# Side-chain changes in a minibinder against a Vibrio LuxR-type protein

The target is an HTH luxR-type domain-containing protein from Vibrio: MLTEPSMQTTLLKESLEHNLGIRLKVYPLNALIEQSIDVDDYLMIDMSAFEERYVEYYVNCKAVDFPHANEILINCNKDLHYGDLLGWTNLVGVFYLSDDISMLAQGIQRITEGEMWLSRKLAQEYIMYFRSMHRPKAHSVDANLTKREQEIIKLLGSGASNVEIAEKLFVSENTVKTHLHNVFKKIHAKNRLQALIWAREHMLLEDEPLQGMAP

The starting binder is a helical miniprotein of 90 residues: SFVREMERLLKAVVSYAAAGNDEGAIGVLDYFTKQAERIESEEEAEAILRLLESARQNRHVSRRARRLISQIMRGVRDLAEEIREARAAQ

In silico complex, binder last:
């Protein structure tokens, strides 16, 4: 458990150990700076104590020292959005400041049995996010694009530069720019950023869900 | 702040890349791209471009992810130019 030591933290530790029949190691958050924490299968993070200054140290420790550890967030604010959670690469549980010890113990027990513990709202947001990545829309939504225009926007969506598109299609960069201008008009994109978003949403059923984003 | 939120997203990209999870890194970059529409000033765009360049140079980031980062950067530059032109038209 990564937290700030206090009487409340000690009582929480003892209560969880009693209710779950486990041993909890407690580390101060500054232990991340020294990379001096030993993590088994699960890591609990006290979000009420987790300050921005620890983010970079945590990311490094997670990647280097405990990339496999399942992450449980406790004392979260209810305003938490799924976008704030994408950085937790093995997230399995979110508990709020309003959750009591009984709820926390029950949820952690379910997590150790292989379940995830997320609010209905967060779970829905994750489902909608993953569903949007699997939408088979690319070939059904062409926006009246010519075959050449479809080729160009697909390559843009896959990360190709104008030079790379020109080489792939055996045309000049000026020809690519002309086609992109026409594509932007047809898809109602005001700029390249909007066109990139459009291409990645509409241009393909690619593969299985991203492995790191799976629940 | 908005720029700090975007910085955390790019650190998440690096975290997925370091774990060997290229698909996770790409997924966070797609979310990042949607959030980049919230840029409202040239100062924000420049800060975000610096963050993107740092992530692109990271040794763990795959060639595929680097290409997507480069396209996002090009899109952010275009957005910054639009903001500048809109201010000049006042």
């Amino acid at each position: 458990m990564l937290t700030e030591p206090s009487m409340q933290t000690t009582l929480l530790k003892e209560s969880l150990e009693h209710n779950l029949g486990i041993r909890l190691k407690v580390y101060p958050l500054n232990a991340l700076i020294e990379q001096s924490i030993d993590v088994d299968d699960y890591l609990m993070i006290d979000m009420s104590a987790f300050e921005e200054r620890y983010v970079e140290y945590y990311v490094n420790c997670k990647a280097v020292d405990f990339p496999h550890a399942n992450e449980i967030l406790i004392n979260c604010n209810k305003d938490l959005h799924y976008g704030d959670l994408l950085g937790w690469t093995n997230l399995v549980g979110v508990f709020y400041l309003s959750d009591d010890i009984s709820m926390l113990a029950q949820g952690i027990q379910r997590i150790t049995e292989g379940e995830m513990w997320l609010s209905r709202k967060l779970a829905q947001e994750y489902i909608m996010y993953f569903r949007s990545m699997h939408r088979p829309k690319a070939h059904s939504v062409d926006a009246n694009l010519t075959k050449r225009e479809q080729e160009i926007i697909k390559l843009l969506g896959s990360g190709a530069s104008n030079v790379e598109i020109a080489e792939k299609l055996f045309v000049s960069e000026n020809t690519v720019k002309t086609h992109l201008h026409n594509v932007f008009k047809k898809i109602h994109a005001k700029n390249r950023l909007q066109a990139l978003i459009w291409a990645r949403e509409h241009m393909l059923l690619e593969d299985e869900p991203l492995q790191g984003m799976a629940p | 702040s908005f720029v700090r939120e975007m910085e955390r997203l790019l650190k998440a990209v690096v975290s997925y890349a370091a774990a060997g999870n290229d698909e996770g890194a790409i997924g966070v970059l797609d979310y990042f791209t949607k959030q980049a529409e919230r840029i409202e000033s040239e100062e924000e765009a420049e800060a975000i471009l610096r963050l993107l360049e740092s992530a692109r140079q990271n040794r763990h980031v795959s060639r595929r992810a680097r290409r997507l980062i480069s396209q996002i950067m090009r899109g952010v530059r275009d957005l910054a130019e639009e903001i500048r032109e809109a201010r000049a038209a006042q």

At the start, binder helix 1 lies against target E52, E56, L86 and T89. Helix 2 reaches from target L86 and Y129 to a helix bearing nonpolar L193, L196 and I197 and charged R200 and E201. Binder helix 4 meets that same target helix and the loop around target G159.

All structures and effects on binding here come from computation, not experiment. Each mutant is compared with its parent, the best design up to that point.

## Q71A

Binder Q71 touches target G159, A160 and L196, hydrogen bonding to R192 and the A160 backbone. What happens when it shrinks to alanine?

Result: Predicted affinity is much higher, and this mutant becomes the parent. A71 loses the hydrogen bonds but stays against target G159 and L196. The binder shifts, so its R74 bonds to the target G159 backbone and its D78 meets target R192. A small side chain probably lets helix 4 settle better.

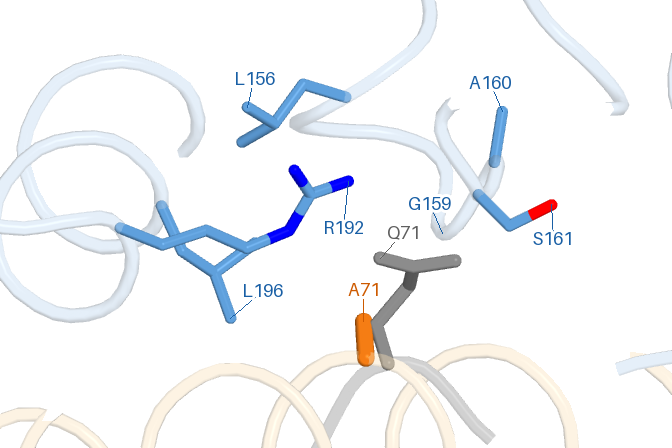
Q71A, with the old side chain in gray, the new one in orange, and target residues including G159, A160, R192 and L196 in blue. In every panel, a dashed line is a polar contact in that particular model; the text follows the consensus of the predictions, so the two can differ.

## A71E and R74Y

Binder A71 rests against target G159 and L196. Binder R74 bonds to the target G159 backbone and touches S161, near the like charge of R192. How do glutamate at 71 and tyrosine at 74 fare together?

Result: The pair is expected to reduce affinity greatly. E71 forms a salt bridge with target R192 but leaves L196, while Y74 contacts R192 without the backbone bond. Crowding at 71 or the lost bond could be responsible, but the changes cannot be separated.

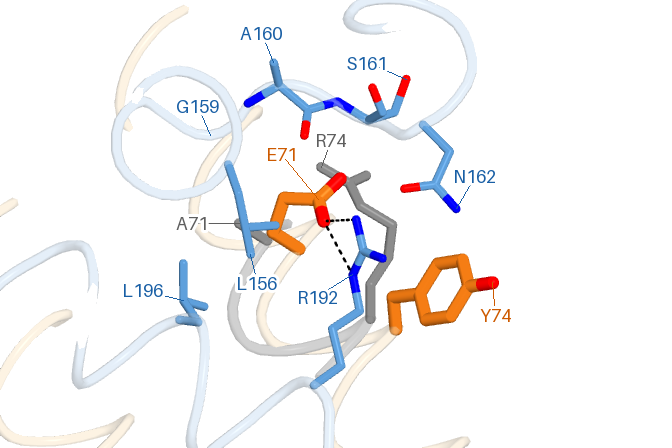
A71E and R74Y near target G159, S161, R192 and L196.

## R8K

In the parent, binder R8 lies against target D84 in a salt bridge. Can lysine take its place?

Result: Predicted affinity is about the same, so the parent stays. K8 retains the salt bridge, suggesting that either positive side chain serves.

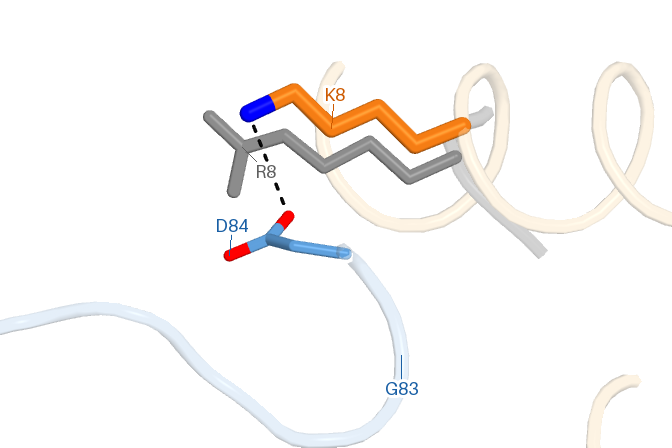
R8K beside target G83 and D84.

## I72F

Binder I72 only grazes target L193 and L196. What does a larger, aromatic phenylalanine do here?

Result: This change is expected to reduce affinity. F72 makes fuller contact with target L196, but binder T33 loses its own contact there. The ring may displace a neighbor instead of filling empty space.

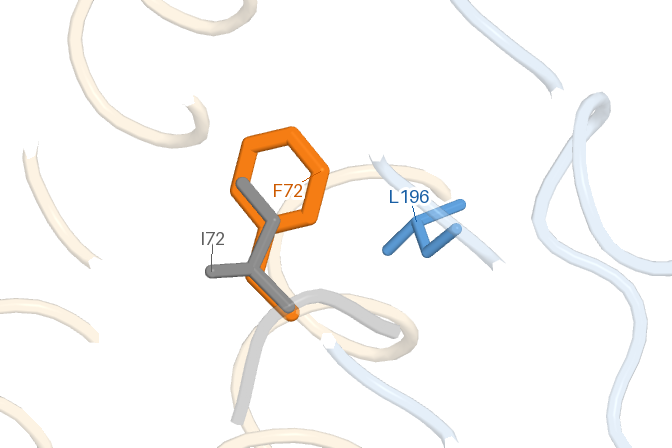
I72F next to target L196.

## R56K

Binder R56, on helix 3, makes marginal contact with target P215. Does a change to lysine matter?

Result: Little change in affinity is expected, and R56 stays. K56 has no lasting target contact, consistent with a peripheral position. New contacts appear along binder helix 1 without a clear benefit.

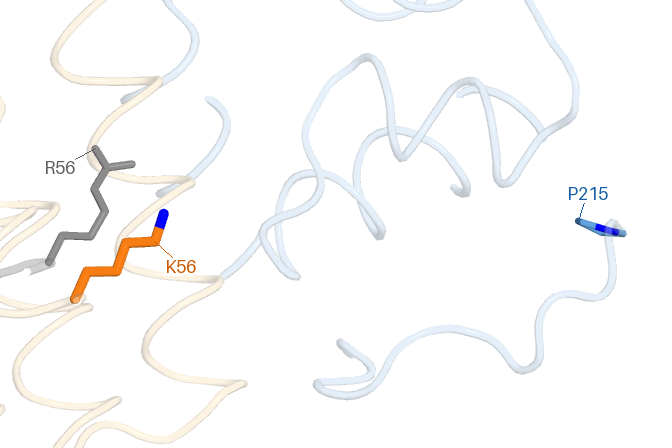
R56K with target P215.

## L68E

Binder L68 leans against target R200. How does glutamate, opposite in charge to that arginine, compare?

Result: Predicted affinity is much lower. E68 does form a salt bridge with target R200, but binder D30 loses its close packing there. The new acid may compete with D30, and stripping water from its charge may cost more than the bridge repays.

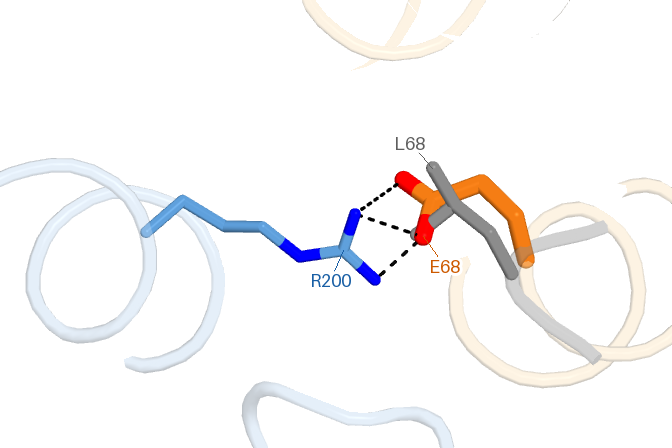
L68E beside target R200.

## D30S

Binder D30 sits against target R200 and forms a salt bridge with it. What follows from a small, neutral serine?

Result: The mutant has lower predicted affinity. S30 hardly reaches target R200, and the missing charge pair is the likely cause.

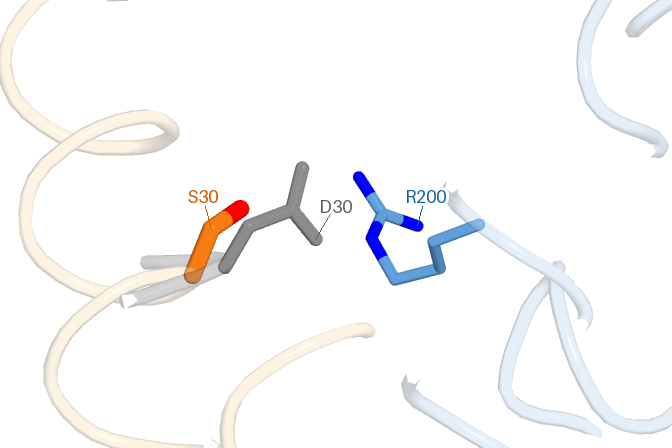
D30S near target R200.

## R63N

Binder R63 brushes target Q211 and M213. What is the effect of the shorter, uncharged asparagine?

Result: Predicted affinity is essentially unchanged, and the parent is retained. N63 only skims target P215. Neither side chain seems to engage this target loop enough to matter.

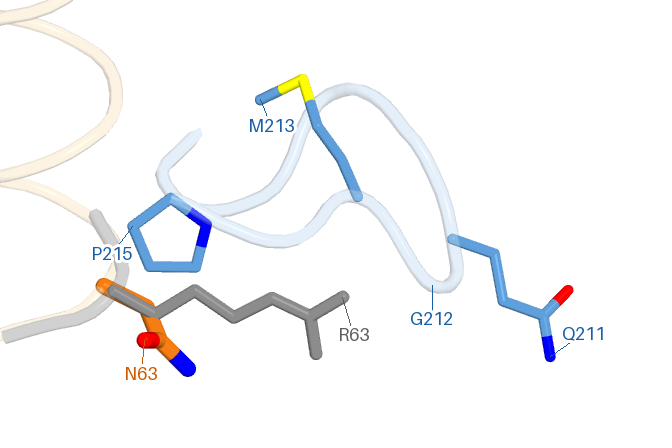
R63N with target Q211, M213 and P215.

## E37L and E82M

Binder E37 touches target I197, and binder E82 hydrogen bonds to target N191. What if they become leucine and methionine, respectively?

Result: Together they are expected to enhance affinity, and both join Q71A in the parent. L37 contacts target L193, Q194 and I197, while M82 rests against N191 without the hydrogen bond. Leucine plausibly suits this largely nonpolar patch better than a charge does, though neither change is tested alone.

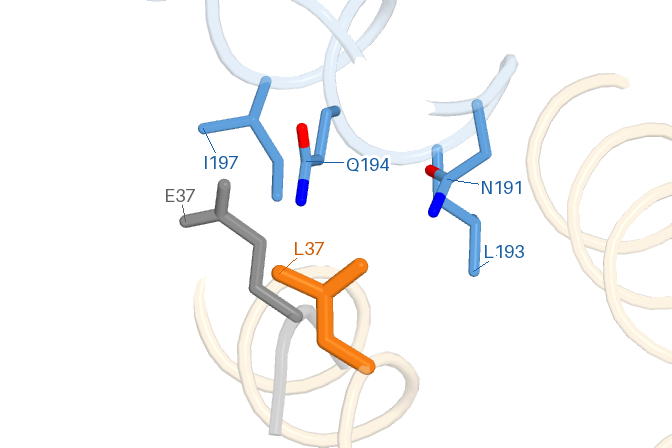
E37L among target L193, Q194 and I197.

## V28T

Binder V28 touches target L86, and its backbone hydrogen bonds to target Y129. How does threonine, similar in shape but polar, perform?

Result: Affinity is predicted to stay about level, so V28 remains. T28 adds a side-chain hydrogen bond to target Y129 but loses the L86 contact. The gain and loss may cancel.

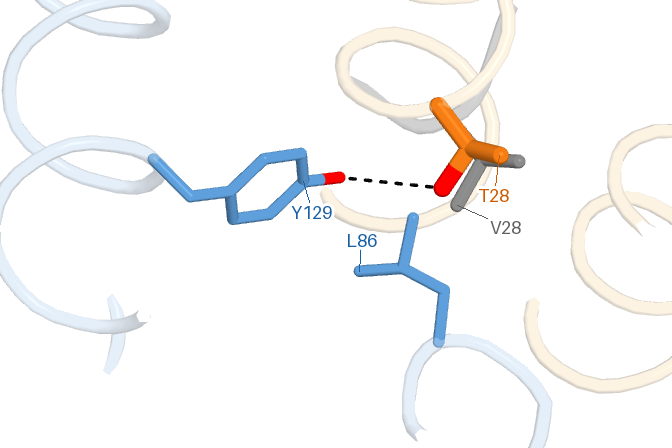
V28T with target L86 and Y129.

## R64Q

Binder R64 lies against target D207. Does neutral glutamine make a difference beside this acid?

Result: No real change in affinity is expected, and R64 stays. Q64 still touches target D207 and hydrogen bonds to it, apparently an adequate substitute.

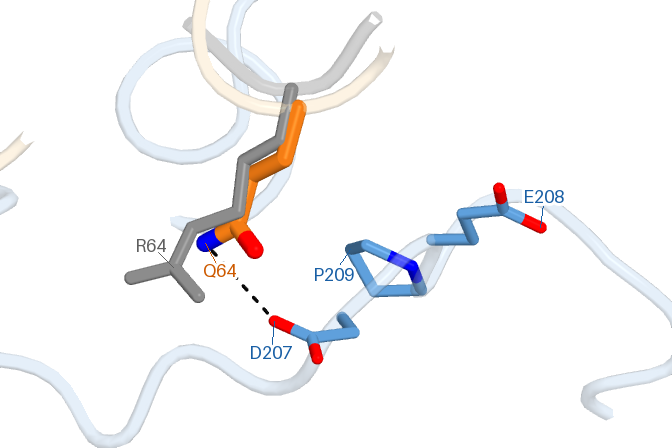
R64Q near target D207, E208 and P209.

## A12L

Binder A12 touches target L86. What happens when its methyl group grows into a leucine side chain?

Result: Predicted affinity is higher, and A12L is carried forward. L12 covers target L86 and G87. Nearby, binder S15 gains contact with target E56, and binder Y16 meets target V59 and bonds to the L86 backbone. The extra nonpolar bulk probably fills space and seats helix 1 better.

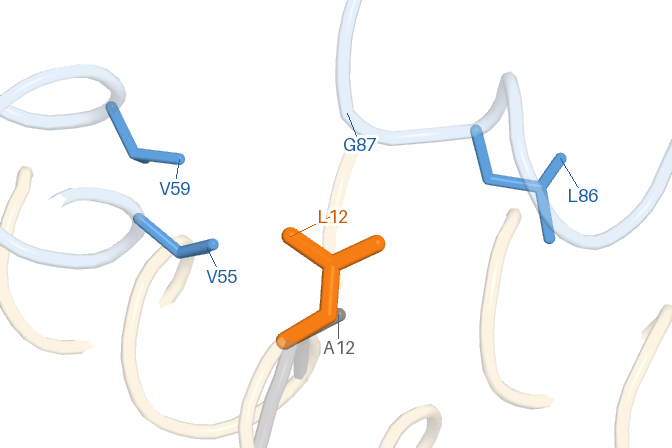
A12L, with the old binder laid onto the new pose, near target V55, V59, L86 and G87.

## Y31W

Binder Y31 nestles among target Y82, G83, L86 and Y129. Its hydroxyl bonds to the G83 backbone, and its own backbone bonds to Y129. How does tryptophan fit?

Result: Tryptophan is expected to reduce affinity. W31 still touches target Y82, L86 and Y129, but the G83 contact and the hydrogen bonds disappear. The site seems to favor tyrosine's size and hydroxyl over a larger ring.

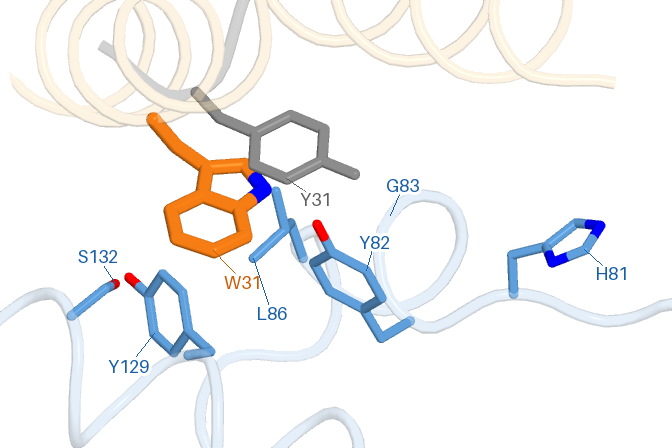
Y31W among target Y82, G83, L86 and Y129.

## D30Y and L79V

Binder D30 now touches target M133 as well as pairing with R200, while binder L79 lightly contacts target N191 and L193. What do tyrosine at 30 and valine at 79 do together?

Result: Predicted affinity hardly moves, and neither change is kept. Y30 trades the salt bridge for contacts with target Y129, M133 and E201 and hydrogen bonds to S132 and E201. V79 settles against target N191 and L193. These gains may offset the lost bridge, as serine at 30 does not, but each change's share is unknown.

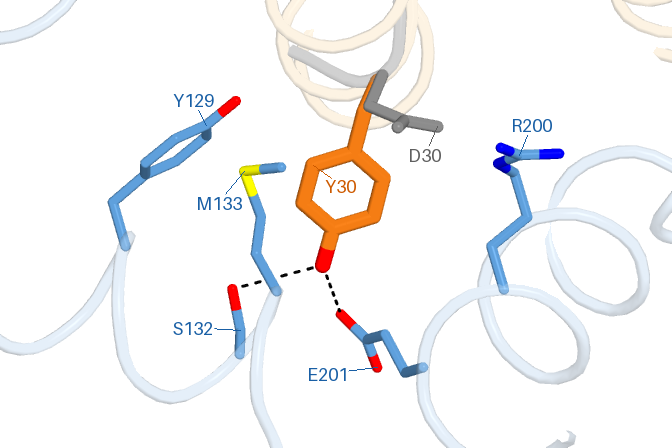
D30Y with target Y129, S132, M133, R200 and E201.

## L9G

Binder L9 has only glancing contact with target G83 and L86. What if glycine removes the side chain altogether?

Result: Predicted affinity falls sharply. G9 has no stable target contact, and binder S15 and A19 lose their contacts with target E56, V59 and N60. The direct contacts of L9 do not explain so large an effect. Leucine may support the binder's fold, and flexible glycine may destabilize helix 1.

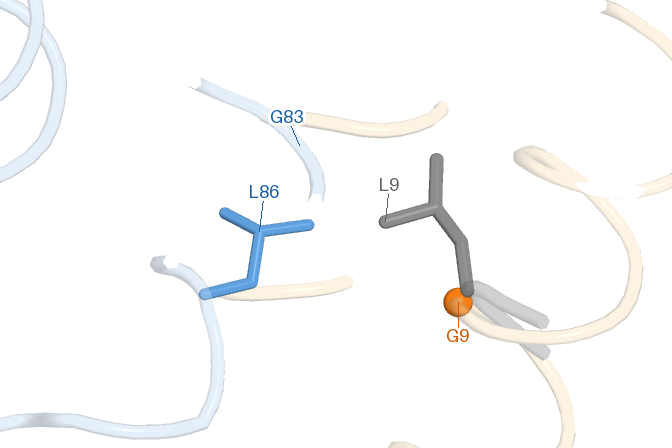
L9G near target G83 and L86.

## K34Y

Binder K34 lies along target Y129 and I197, hydrogen bonds to S132 and forms a salt bridge with E201. How does tyrosine compare?

Result: A large reduction in affinity is expected. Y34 touches target Y129 and S132 but loses the bridge, the hydrogen bond and the I197 contact. Lysine's flexible carbon chain and charged tip appear to match this mixed surface better than a rigid ring.

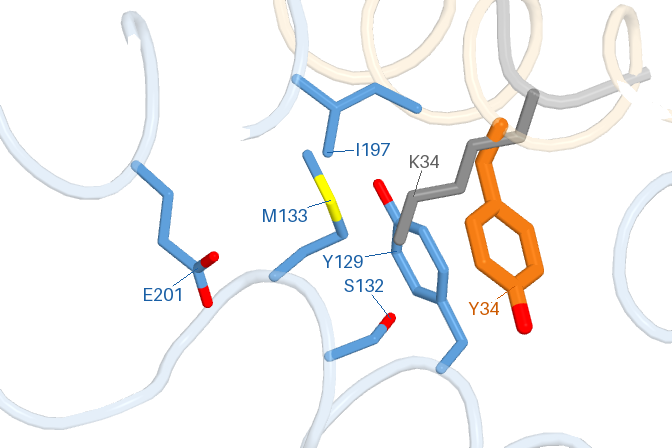
K34Y among target Y129, S132, I197 and E201.

## Y16T

Binder Y16 contacts target V59 and T89 and hydrogen bonds to the L86 backbone. What does threonine, with its hydroxyl on a shorter side chain, do here?

Result: Predicted affinity is lower. T16 only brushes target T89, and binder S15 and A19 also lose contacts. Tyrosine's reach probably helps hold this part of helix 1 against the target.

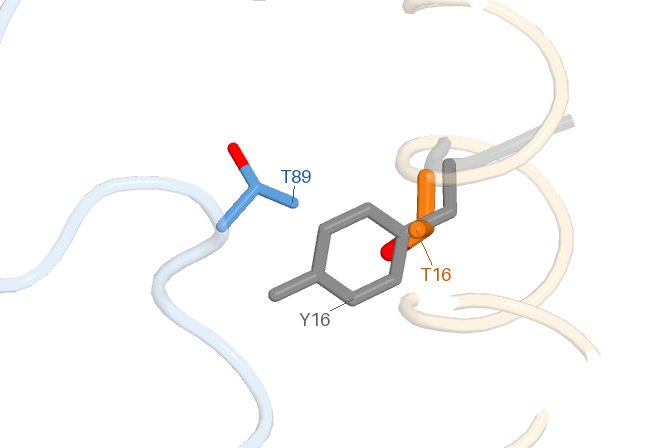
Y16T near target T89, with the old binder laid onto the new pose.

## A71G

Binder A71 sits against target G159 and L196. What happens when glycine removes its methyl group?

Result: Predicted affinity is about the same, and A71 stays. G71 makes only faint contact with those residues. This suggests that alanine's advantage over glutamine comes mostly from being small, with its own contacts adding little.

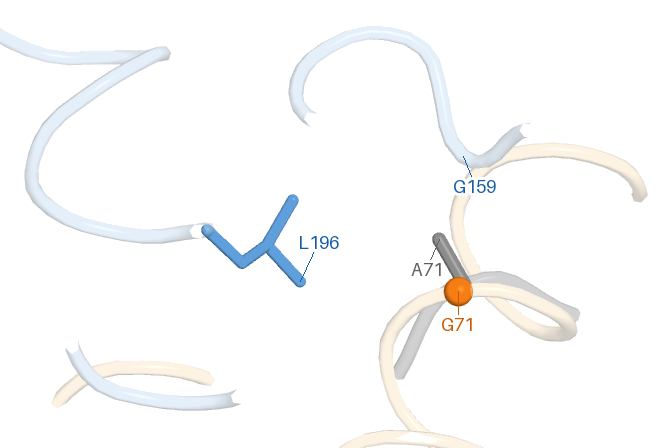
A71G beside target G159 and L196.

## Q71A, E37L, E82M and A12L together

The best design of the series carries these four changes, and its predicted affinity is much higher than that of the starting binder. Its interface is modelled with confidence.

Its sequence is: SFVREMERLLKLVVSYAAAGNDEGAIGVLDYFTKQALRIESEEEAEAILRLLESARQNRHVSRRARRLISAIMRGVRDLAEMIREARAAQ

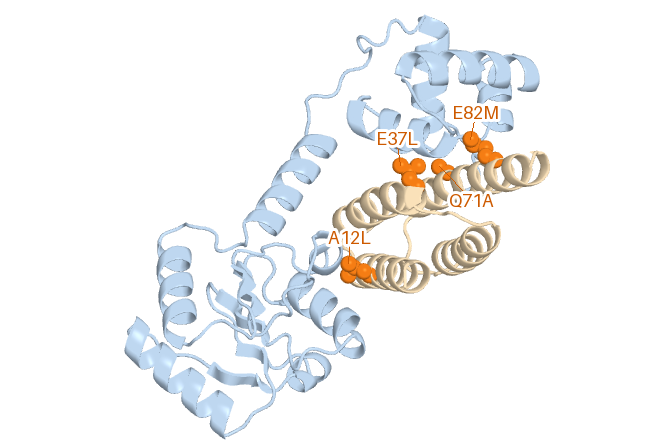
The whole final complex, with the target in pale blue, the binder in pale orange and the side chains that differ from the start as orange spheres.

## What this target wants from a binder

On binder helix 1, the predictions favor leucine at 12 against target L86 and G87, and tyrosine at 16 reaching target V59 and the L86 backbone. Binder L9 is worth keeping despite its slight contact.

On binder helix 2, they favor tyrosine at 31 bonding to the target G83 backbone, and lysine at 34 pairing with target E201. Aspartate at 30 suits target R200, and giving up that bridge seems to require compensating contacts. Leucine at 37, against target L193 and I197, is favored jointly with methionine at 82 on helix 4.

Elsewhere on binder helix 4, the predictions favor a small residue at 71, alanine or glycine, along with leucine at 68 and isoleucine at 72. Across the binder, positions 8, 28, 56, 63 and 64 tolerate the substitutions tried.

The predictions argue against long side chains at binder position 71, bulkier aromatic replacements at 31, 34 and 72, glycine at 9, threonine at 16 and serine at 30. They also disfavor glutamate at 68, where predicted affinity falls despite a new salt bridge.